# Editing a minibinder against Helicobacter FliJ

The target is FliJ, a flagellar protein from an unclassified Helicobacter; the sequence here may be just one domain. Its binding site spans two helical stretches and the loop between them, with a mix of greasy, polar and charged side chains.

Target sequence: MIKQLISLVKIAKQNVDLQEKSVQACASEIRLKFEYIDSLNYELQNADVPKSGSFKDYQSQKVYMQGFLYEIEKTYEEVALLKLKKKELEEVLKAFNIEYEKLKYIYDKESLRLKKEKESLEAKSLDSISNLLYANKGYNHEKNSTNSSM

The binder is a helical miniprotein of 82 residues.

Starting sequence: IEELIAELESNQAEIERLAAIAGELFTELSALKAEAEASGGGSDEQEEAMEAVRERMRENWIEALRLLRRNGELEKEIEALQ

The two are predicted to dock like this:
């Protein structure tokens, strides 16, 4: 029984650890998307703004800005999907943690019960040995008292 | 026609204003990122602050895009009247 509990606790812990890695991987992907958004914002912030009212200059700027703004918006949509995926992965992790905690509790309780049982049996065995040693010590004392005849 | 040209010019001035604000927000974002790196990685509060600045930048760029699209429409209307 205790050997089966050890195995179940180990498997449950492995499930938690693997799921934690999946959540972390999703979080890292989200972080990379934000770094990409930040790089696009940097490019927009550094874009030249026409000083005059030249129509052709403003039209060129419009096309340039539209390209970057489209990419930023697309990337935000990808982040929204990744955030939903992360939330789903976190719910699975929560379930794995609950299962691990249940099994750990059962294991700890059974382990303590067995430890107390072993200690009780050892105490009884030591009492038996002590009784034999006490009786033998009394016998040896009596024998020594009679030793000097001859 | 004059009204259309005035609107186009007003929109372009607003786009420039939004770009200046986005530059200020990017500077704020860069400071927050530096602070997070200095403390060994972002806390939830630091990440929320950075996301708030990014959201304001997003709002600014979305409005700028709207105005750019509107100016495209105005350019076609002006050309059609000439």
């Amino acid at each position: 029984m205790i050997k089966q509990l050890i195995s179940l606790v180990k498997i449950a812990k492995q499930n938690v650890d693997l799921q934690e890695k999946s959540v972390q991987a999703c979080a890292s992907e989200i972080r990379l998307k934000f770094e990409y958004i930040d790089s696009l914002n940097y490019e927009l912030q550094n874009a030249d703004v026409p000083k005059s009212g030249s129509f052709k200059d403003y039209q060129s700027q419009k096309v340039y800005m539209q390209g970057f703004l489209y990419e930023i918006e697309k990337t935000y949509e990808e982040v929204a999907l990744l955030k939903l995926k992360k939330k789903e992965l976190e719910e699975v992790l929560k379930a794995f943690n609950i299962e691990y905690e249940k099994l750990k509790y059962i294991y700890d309780k059974e382990s303590l019960r067995l430890k107390k049982e072993k200690e009780s049996l050892e105490a009884k065995s030591l009492d038996s040995i002590s009784n034999l040693l006490y009786a033998n010590k009394g016998y040896n004392h009596e024998k020594n008292s009679t030793n000097s005849s001859m | 026609i004059e009204e259309l040209i005035a609107e186009l010019e007003s929109n372009q001035a607003e786009i420039e204003r939004l770009a200046a604000i986005a530059g200020e927000l990017f500077t704020e974002l860069s400071a927050l990122k530096a602070e997070a790196e200095a403390s060994g990685g972002g806390s939830d509060e630091q990440e929320e602050a950075m996301e708030a600045v990014r959201e304001r930048m997003r709002e600014n760029w979305i409005e700028a895009l709207r105005l750019l699209r509107r100016n495209g429409e105005l350019e076609k209307e002006i050309e059609a009247l000439q």

All structures and binding effects here are computed rather than measured, so they may be mistaken. Each variant is compared with the parent sequence, the best design so far, and replaces it only if predicted to be better. Edits always refer to binder residues.

## 1. R54M+W61R+G72E

Q: Would R54M+W61R+G72E be expected to raise or lower binding?

A: Lower it sharply, most likely. In the parent's second helix, R54 forms a salt bridge with target D38, W61 rests against target L44, M65 and L69, and G72 has no steady partner. The variant cannot be placed reliably, and no single edit can be blamed.

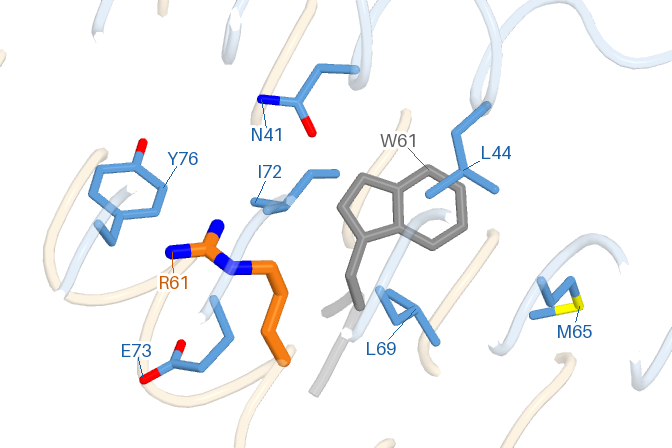
W61R, with the old side chain gray, the new one orange, and target residues including N41, L44, M65 and L69 blue. Only one of the repeated predictions is pictured each time, with dashes for its possible hydrogen bonds; the description keeps to bonds found in a majority of the models.

## 2. L29Y

Q: Should I worry that L29Y might wreck binding?

A: Binding is predicted to worsen, yes. On the first helix, leucine only grazes target D38, whereas tyrosine presses against it. Binder R54 loses its salt bridge to D38, suggesting that the ring crowds that pair.

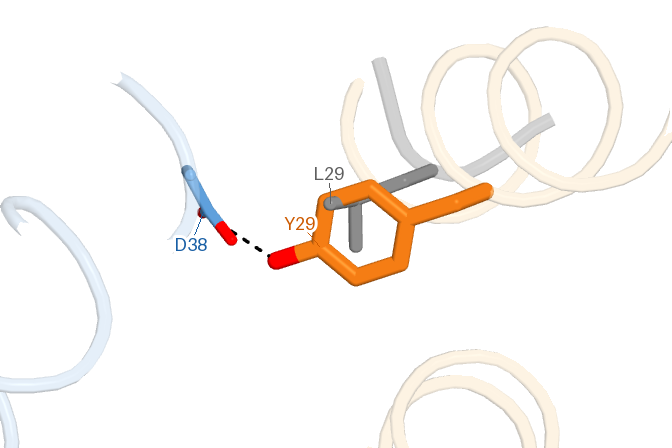
L29Y beside target D38.

## 3. G23K+F26I+R54Q

Q: Suppose G23K+F26I+R54Q were present. Would a poorer binder be expected?

A: Yes, a poorer one in the prediction. Binder position 23 still just brushes target Q45, while position 26 trades target Y42 for Q45. Binder Q54 hydrogen-bonds to target Y76 but has no charge for D38. Salt bridges to target E73 and K83 also vanish, so lost charge pairing may contribute.

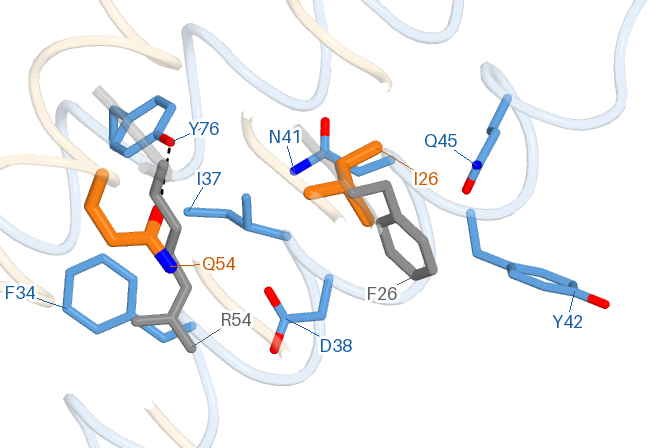
R54Q and F26I with target residues including F34, D38, Y42, Q45 and Y76.

## 4. R54M+W61M+R69D

Q: Is R54M+W61M+R69D expected to strengthen or weaken binding?

A: Weaken it greatly, by prediction. The methionines remove the charge facing target D38 and the ring that hydrogen-bonds to target N41; binder R69 has no stable contact to lose. No dependable bound structure emerges, and the edits' effects cannot be separated.

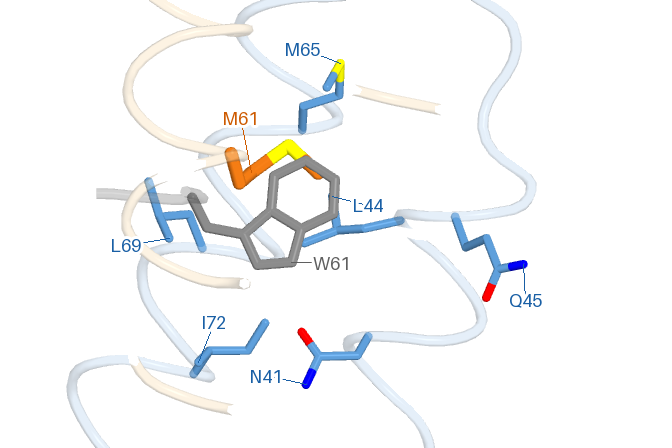
W61M among target N41, L44, Q45, M65, L69 and I72.

## 5. R54S

Q: Is there reason to fear R54S?

A: Yes, binding is predicted to worsen severely. Arginine lies against target F34, pairs with D38 and makes a backbone hydrogen bond with Y76. Short, neutral serine probably cannot span these partners, and this edit alone leaves the binder's placement uncertain.

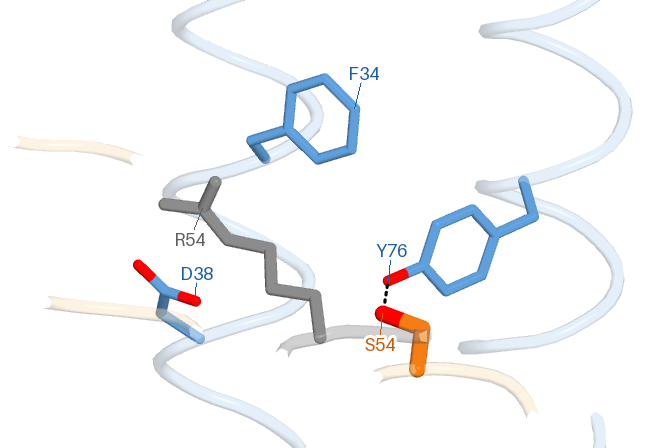
R54S with target F34, D38 and Y76.

## 6. E51S

Q: With E51S, would the binder be expected to become poorer?

A: No, it is predicted to be about as good. This second-helix position gives up target F34 and a salt bridge with K83, while contacts appear elsewhere with target K51, Q61 and K62. That bridge seems dispensable.

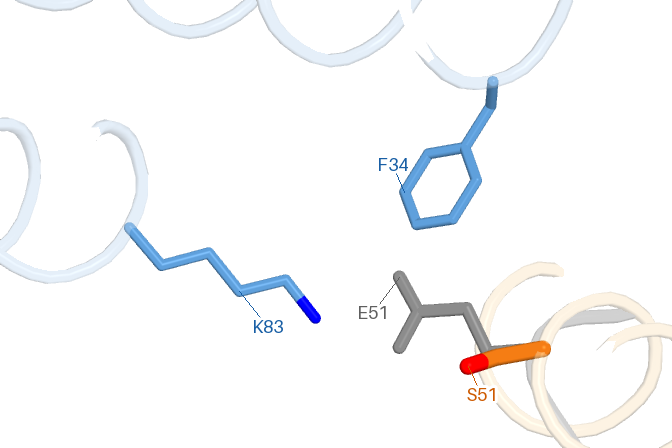
E51S with target F34 and K83.

## 7. W61L

Q: Would W61L be expected to raise or lower binding?

A: Neither; it is predicted to leave binding about unchanged. The binder shifts, and leucine keeps target L69 while exchanging N41, L44 and M65 for I72, E73 and Y76. A smaller hydrophobic side chain apparently suffices, though the parent sequence keeps tryptophan.

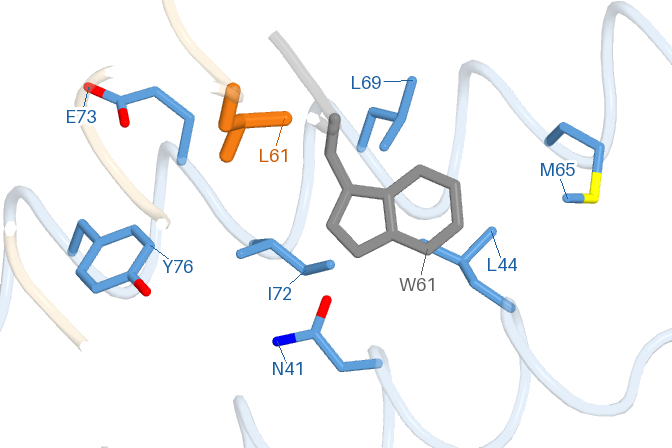
W61L with target N41, L44, M65, L69, I72, E73 and Y76.

## 8. R54M

Q: I'm worried R54M alone might wreck binding. Should I be?

A: Yes, predicted binding is far worse, with no trustworthy bound arrangement. Methionine is long but cannot pair with target D38. Together with the serine result, this suggests that the position needs both reach and polar chemistry.

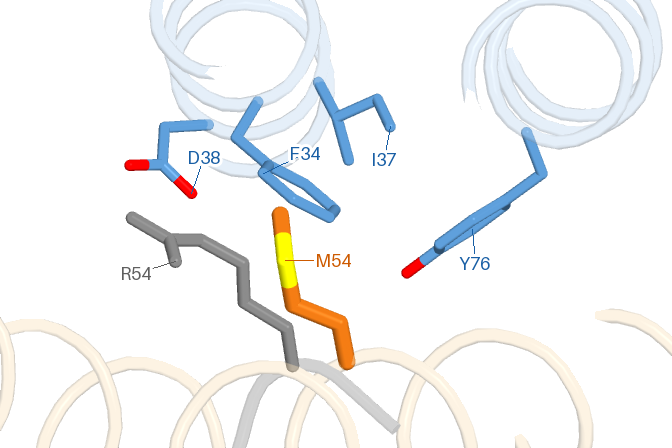
R54M with target F34, I37, D38 and Y76.

## 9. A22R

Q: Suppose A22R were present. Would computed binding suffer?

A: No, it is predicted to improve, and A22R joins the parent sequence. Alanine on the first helix has no steady partner, but arginine reaches target Q45 with a hydrogen bond. New contacts elsewhere, including a salt bridge from binder K33 to target E35, may also help.

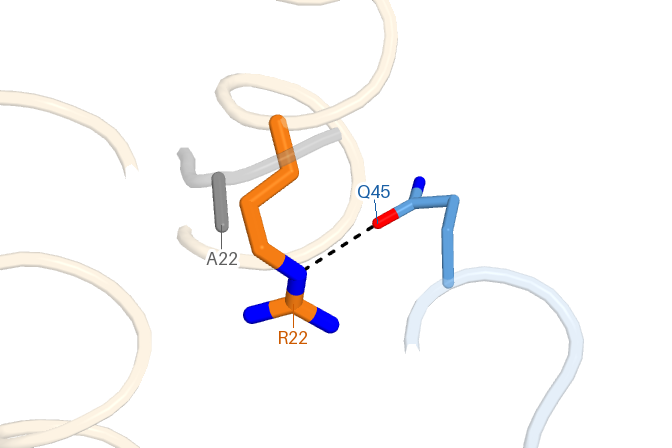
A22R beside target Q45.

## 10. L29T+K33Q+E73R

Q: Which way would L29T+K33Q+E73R move modelled binding?

A: Far down, the prediction says. Binder K33's salt bridges to target E35 and D38 give way to a hydrogen bond with D38. Binder position 29 still skims D38, and position 73 loses a faint touch on target F55. Lost charge pairing is a plausible cause, though it is not isolated.

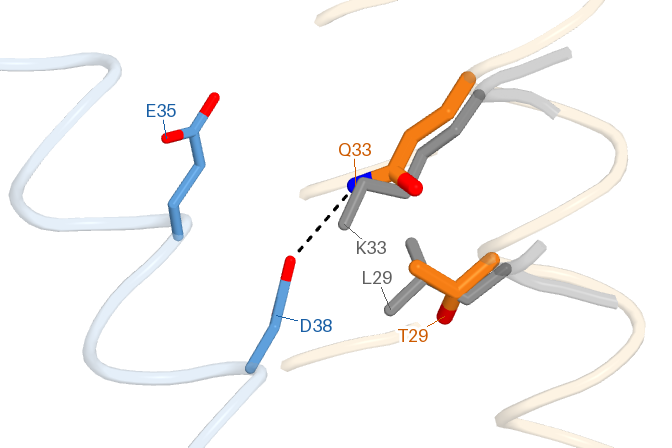
K33Q and L29T with target E35 and D38.

## 11. K76R

Q: Should K76R worry me?

A: No, it seems to leave predicted binding alone. Near the end of the second helix, either long, positive side chain lies against target F55.

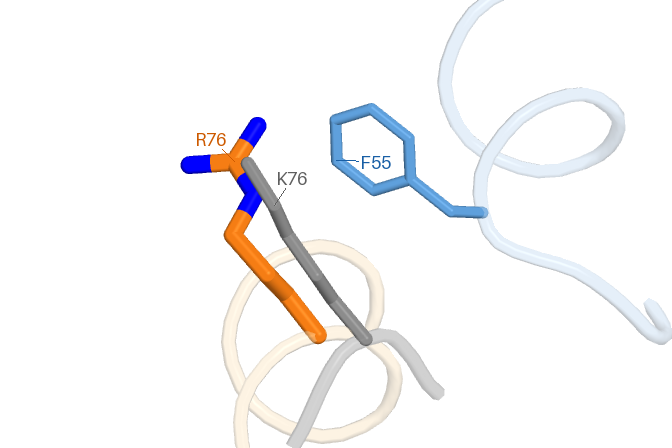
K76R beside target F55.

## 12. R22Y

Q: Is R22Y predicted to make a poorer binder?

A: Yes, it is expected to. Tyrosine replaces the hydrogen bond to target Q45 with bonds to N41, and nestles against N41, L44 and Q45. Binder W61 loses touch with Q45, but the otherwise richer contacts do not explain the decline.

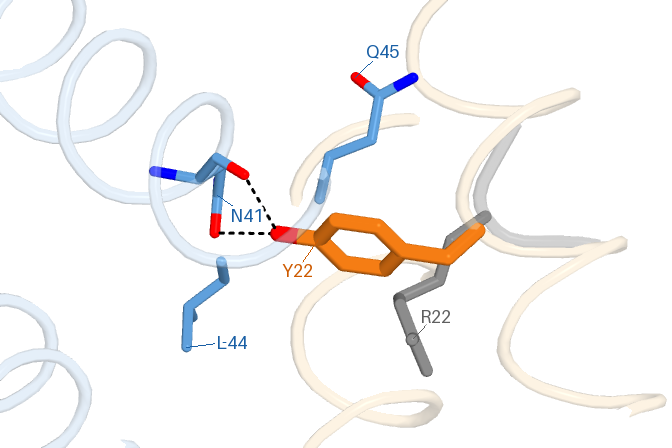
R22Y with target N41, L44 and Q45.

## 13. E75L

Q: Would E75L be expected to help or hurt binding?

A: Neither, most likely. Late in the second helix, leucine keeps target Y58 and swaps S54 for F55. This aromatic patch appears to accept either a charged or a greasy neighbour.

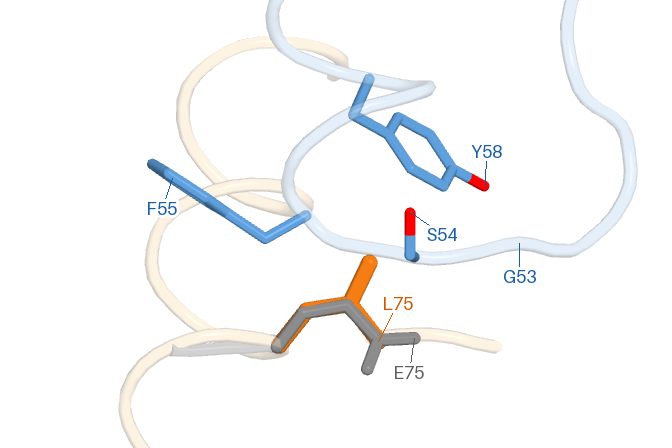
E75L with target G53, S54, F55 and Y58.

## 14. K33R

Q: Is K33R cause for concern?

A: Yes, binding is predicted to worsen. Arginine keeps the salt bridge to target D38 but loses E35, and binder R22 lets go of target Q45. The charge is unchanged, so side-chain shape probably matters here.

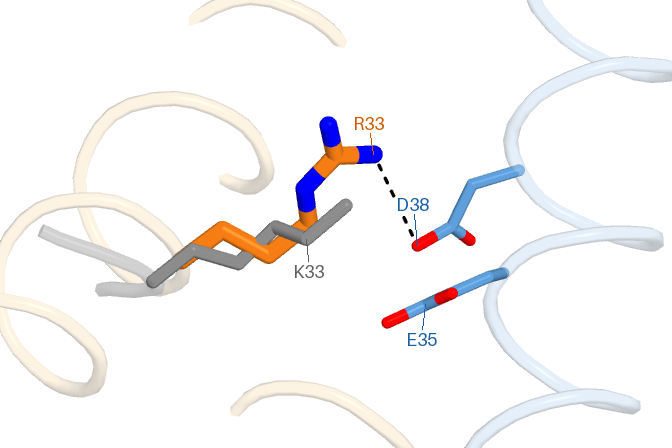
K33R with target E35 and D38.

## 15. I15V

Q: Suppose the binder carried I15V. Would it be expected to become poorer?

A: No, about as good as before, by prediction. Shortening this first-helix residue removes only a glancing contact with target V49. Binder Q12 also leaves target P50 and K51, while binder L8 gains target Y58, perhaps compensating.

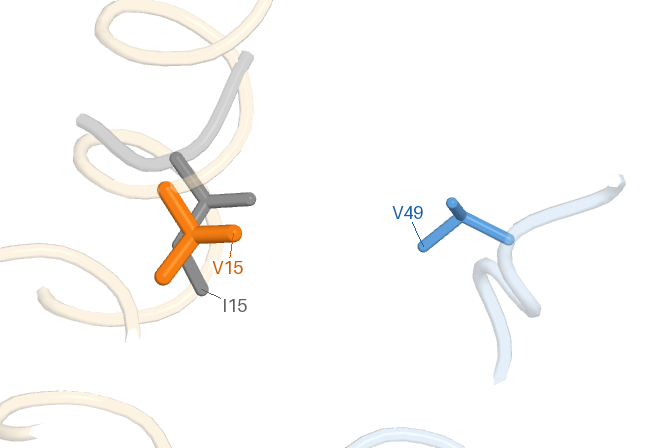
I15V beside target V49.

## 16. W61L

Q: With R22 in the parent sequence, is W61L predicted to raise or lower binding?

A: Raise it, the prediction says, so W61L is carried forward. Leucine stays on the target's hydrophobic L44, M65 and L69. Binder I62 gains target L69 and binder L65 gains target M65, suggesting that the smaller residue lets its neighbours settle in. The gain comes despite binder R22 losing its hydrogen bond to target Q45. The same edit is neutral in variant 7, so its value seems to depend on context.

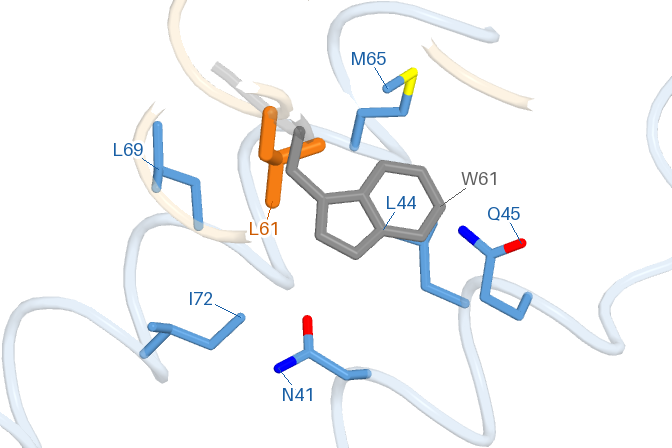
W61L among target N41, L44, Q45, M65, L69 and I72.

## 17. Q12M+E16D+R58K

Q: Should I worry about Q12M+E16D+R58K?

A: Yes, predicted binding drops. Binder M12 leans on target Y58 and position 16 remains unengaged, but binder K58 lacks arginine's salt bridge to target E73. The binder shifts, taking its L61 off target L44 and M65. These losses may matter, although no edit is tested alone.

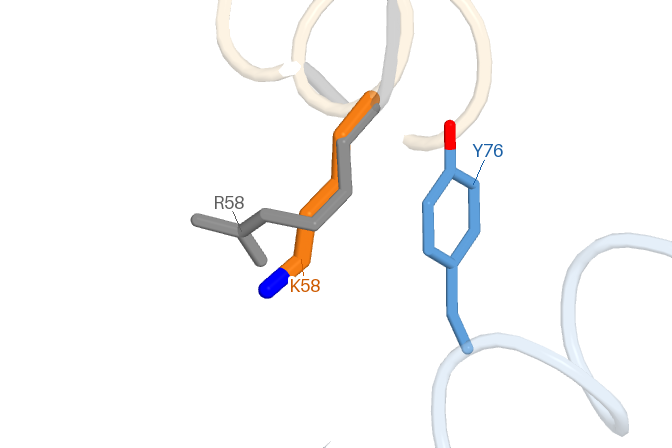
R58K beside target Y76, with the old binder laid onto the new pose.

## 18. Q12T+I15L+R69D

Q: Suppose Q12T+I15L+R69D were present. Would a poorer binder be expected?

A: No, a better one is predicted, and all three edits enter the parent sequence. Binder L15 gains hydrophobic contact with V49 in the target's loop, which binder T12 only brushes. Binder D69 forms a salt bridge with target K62, where arginine offered a like charge. Both new contacts make chemical sense, but the credit belongs to the combination.

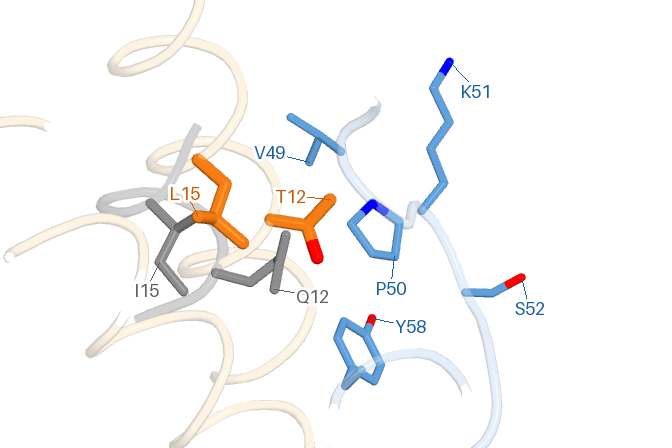
Q12T and I15L with target V49, P50, K51, S52 and Y58.

## 19. M57Q+A64S+E75Q

Q: Would M57Q+A64S+E75Q be expected to strengthen or weaken binding?

A: Neither; computed binding holds steady, and the parent sequence stays. Binder Q57 adds a hydrogen bond to target N41, binder Q75 adds one to the backbone of target G53, and position 64 still grazes target M65. Binder F26 loses target N41. The new bonds may simply replace bonds to water.

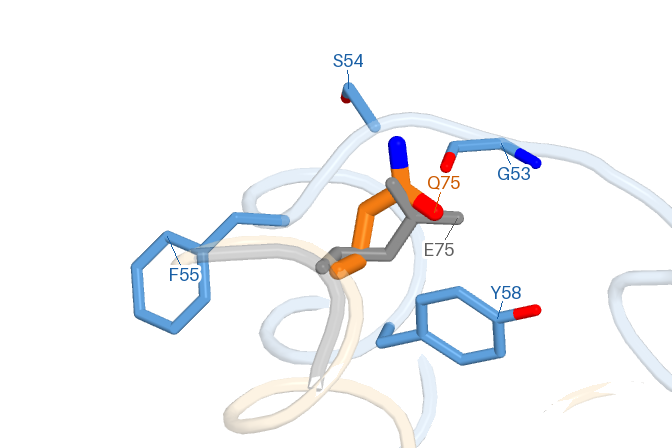
E75Q with target G53, S54, F55 and Y58.

## What this target wants

The best design is variant 18, carrying Q12T+I15L+A22R+W61L+R69D. It is predicted to bind far better than the start, with a confidently modelled interface.

Final sequence: IEELIAELESNTAELERLAAIRGELFTELSALKAEAEASGGGSDEQEEAMEAVRERMRENLIEALRLLDRNGELEKEIEALQ

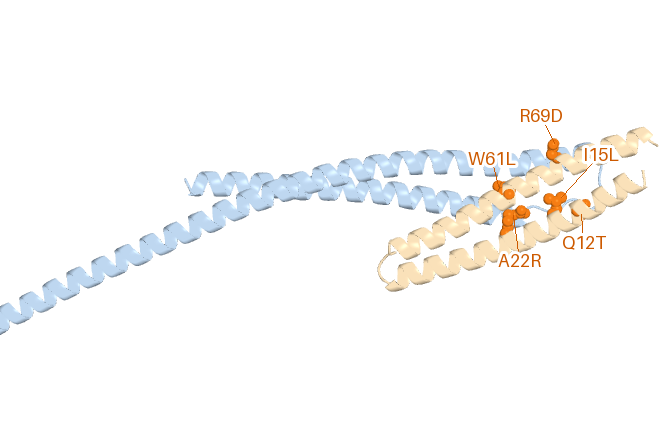
The final complex, with the target pale blue, the binder pale orange and side chains that differ from the start as orange spheres.

The predictions favor positive side chains facing the target's acids. The clearest case is binder R54, which covers target F34 and pairs with D38. Lysine is preferred at binder position 33, also beside D38. Binder R58 pairs with target E73, though its evidence comes from combined edits.

In the middle, they favor hydrophobic packing: binder L61, I62 and L65 on the patch formed by target L44, M65 and L69, with binder F26 against target N41, Y42 and Q45. Arginine is preferred over alanine or tyrosine at binder position 22, although its hydrogen bond does not persist. Toward the loop, the favored combination puts greasy binder L15 on target V49 and acidic binder D69 opposite target K62. Binder positions 51, 75 and 76 tolerate the substitutions tried.

The predictions argue against replacing binder R54 or K33, and against tyrosine at binder positions 22 and 29. Extra contacts alone do not ensure better predicted binding.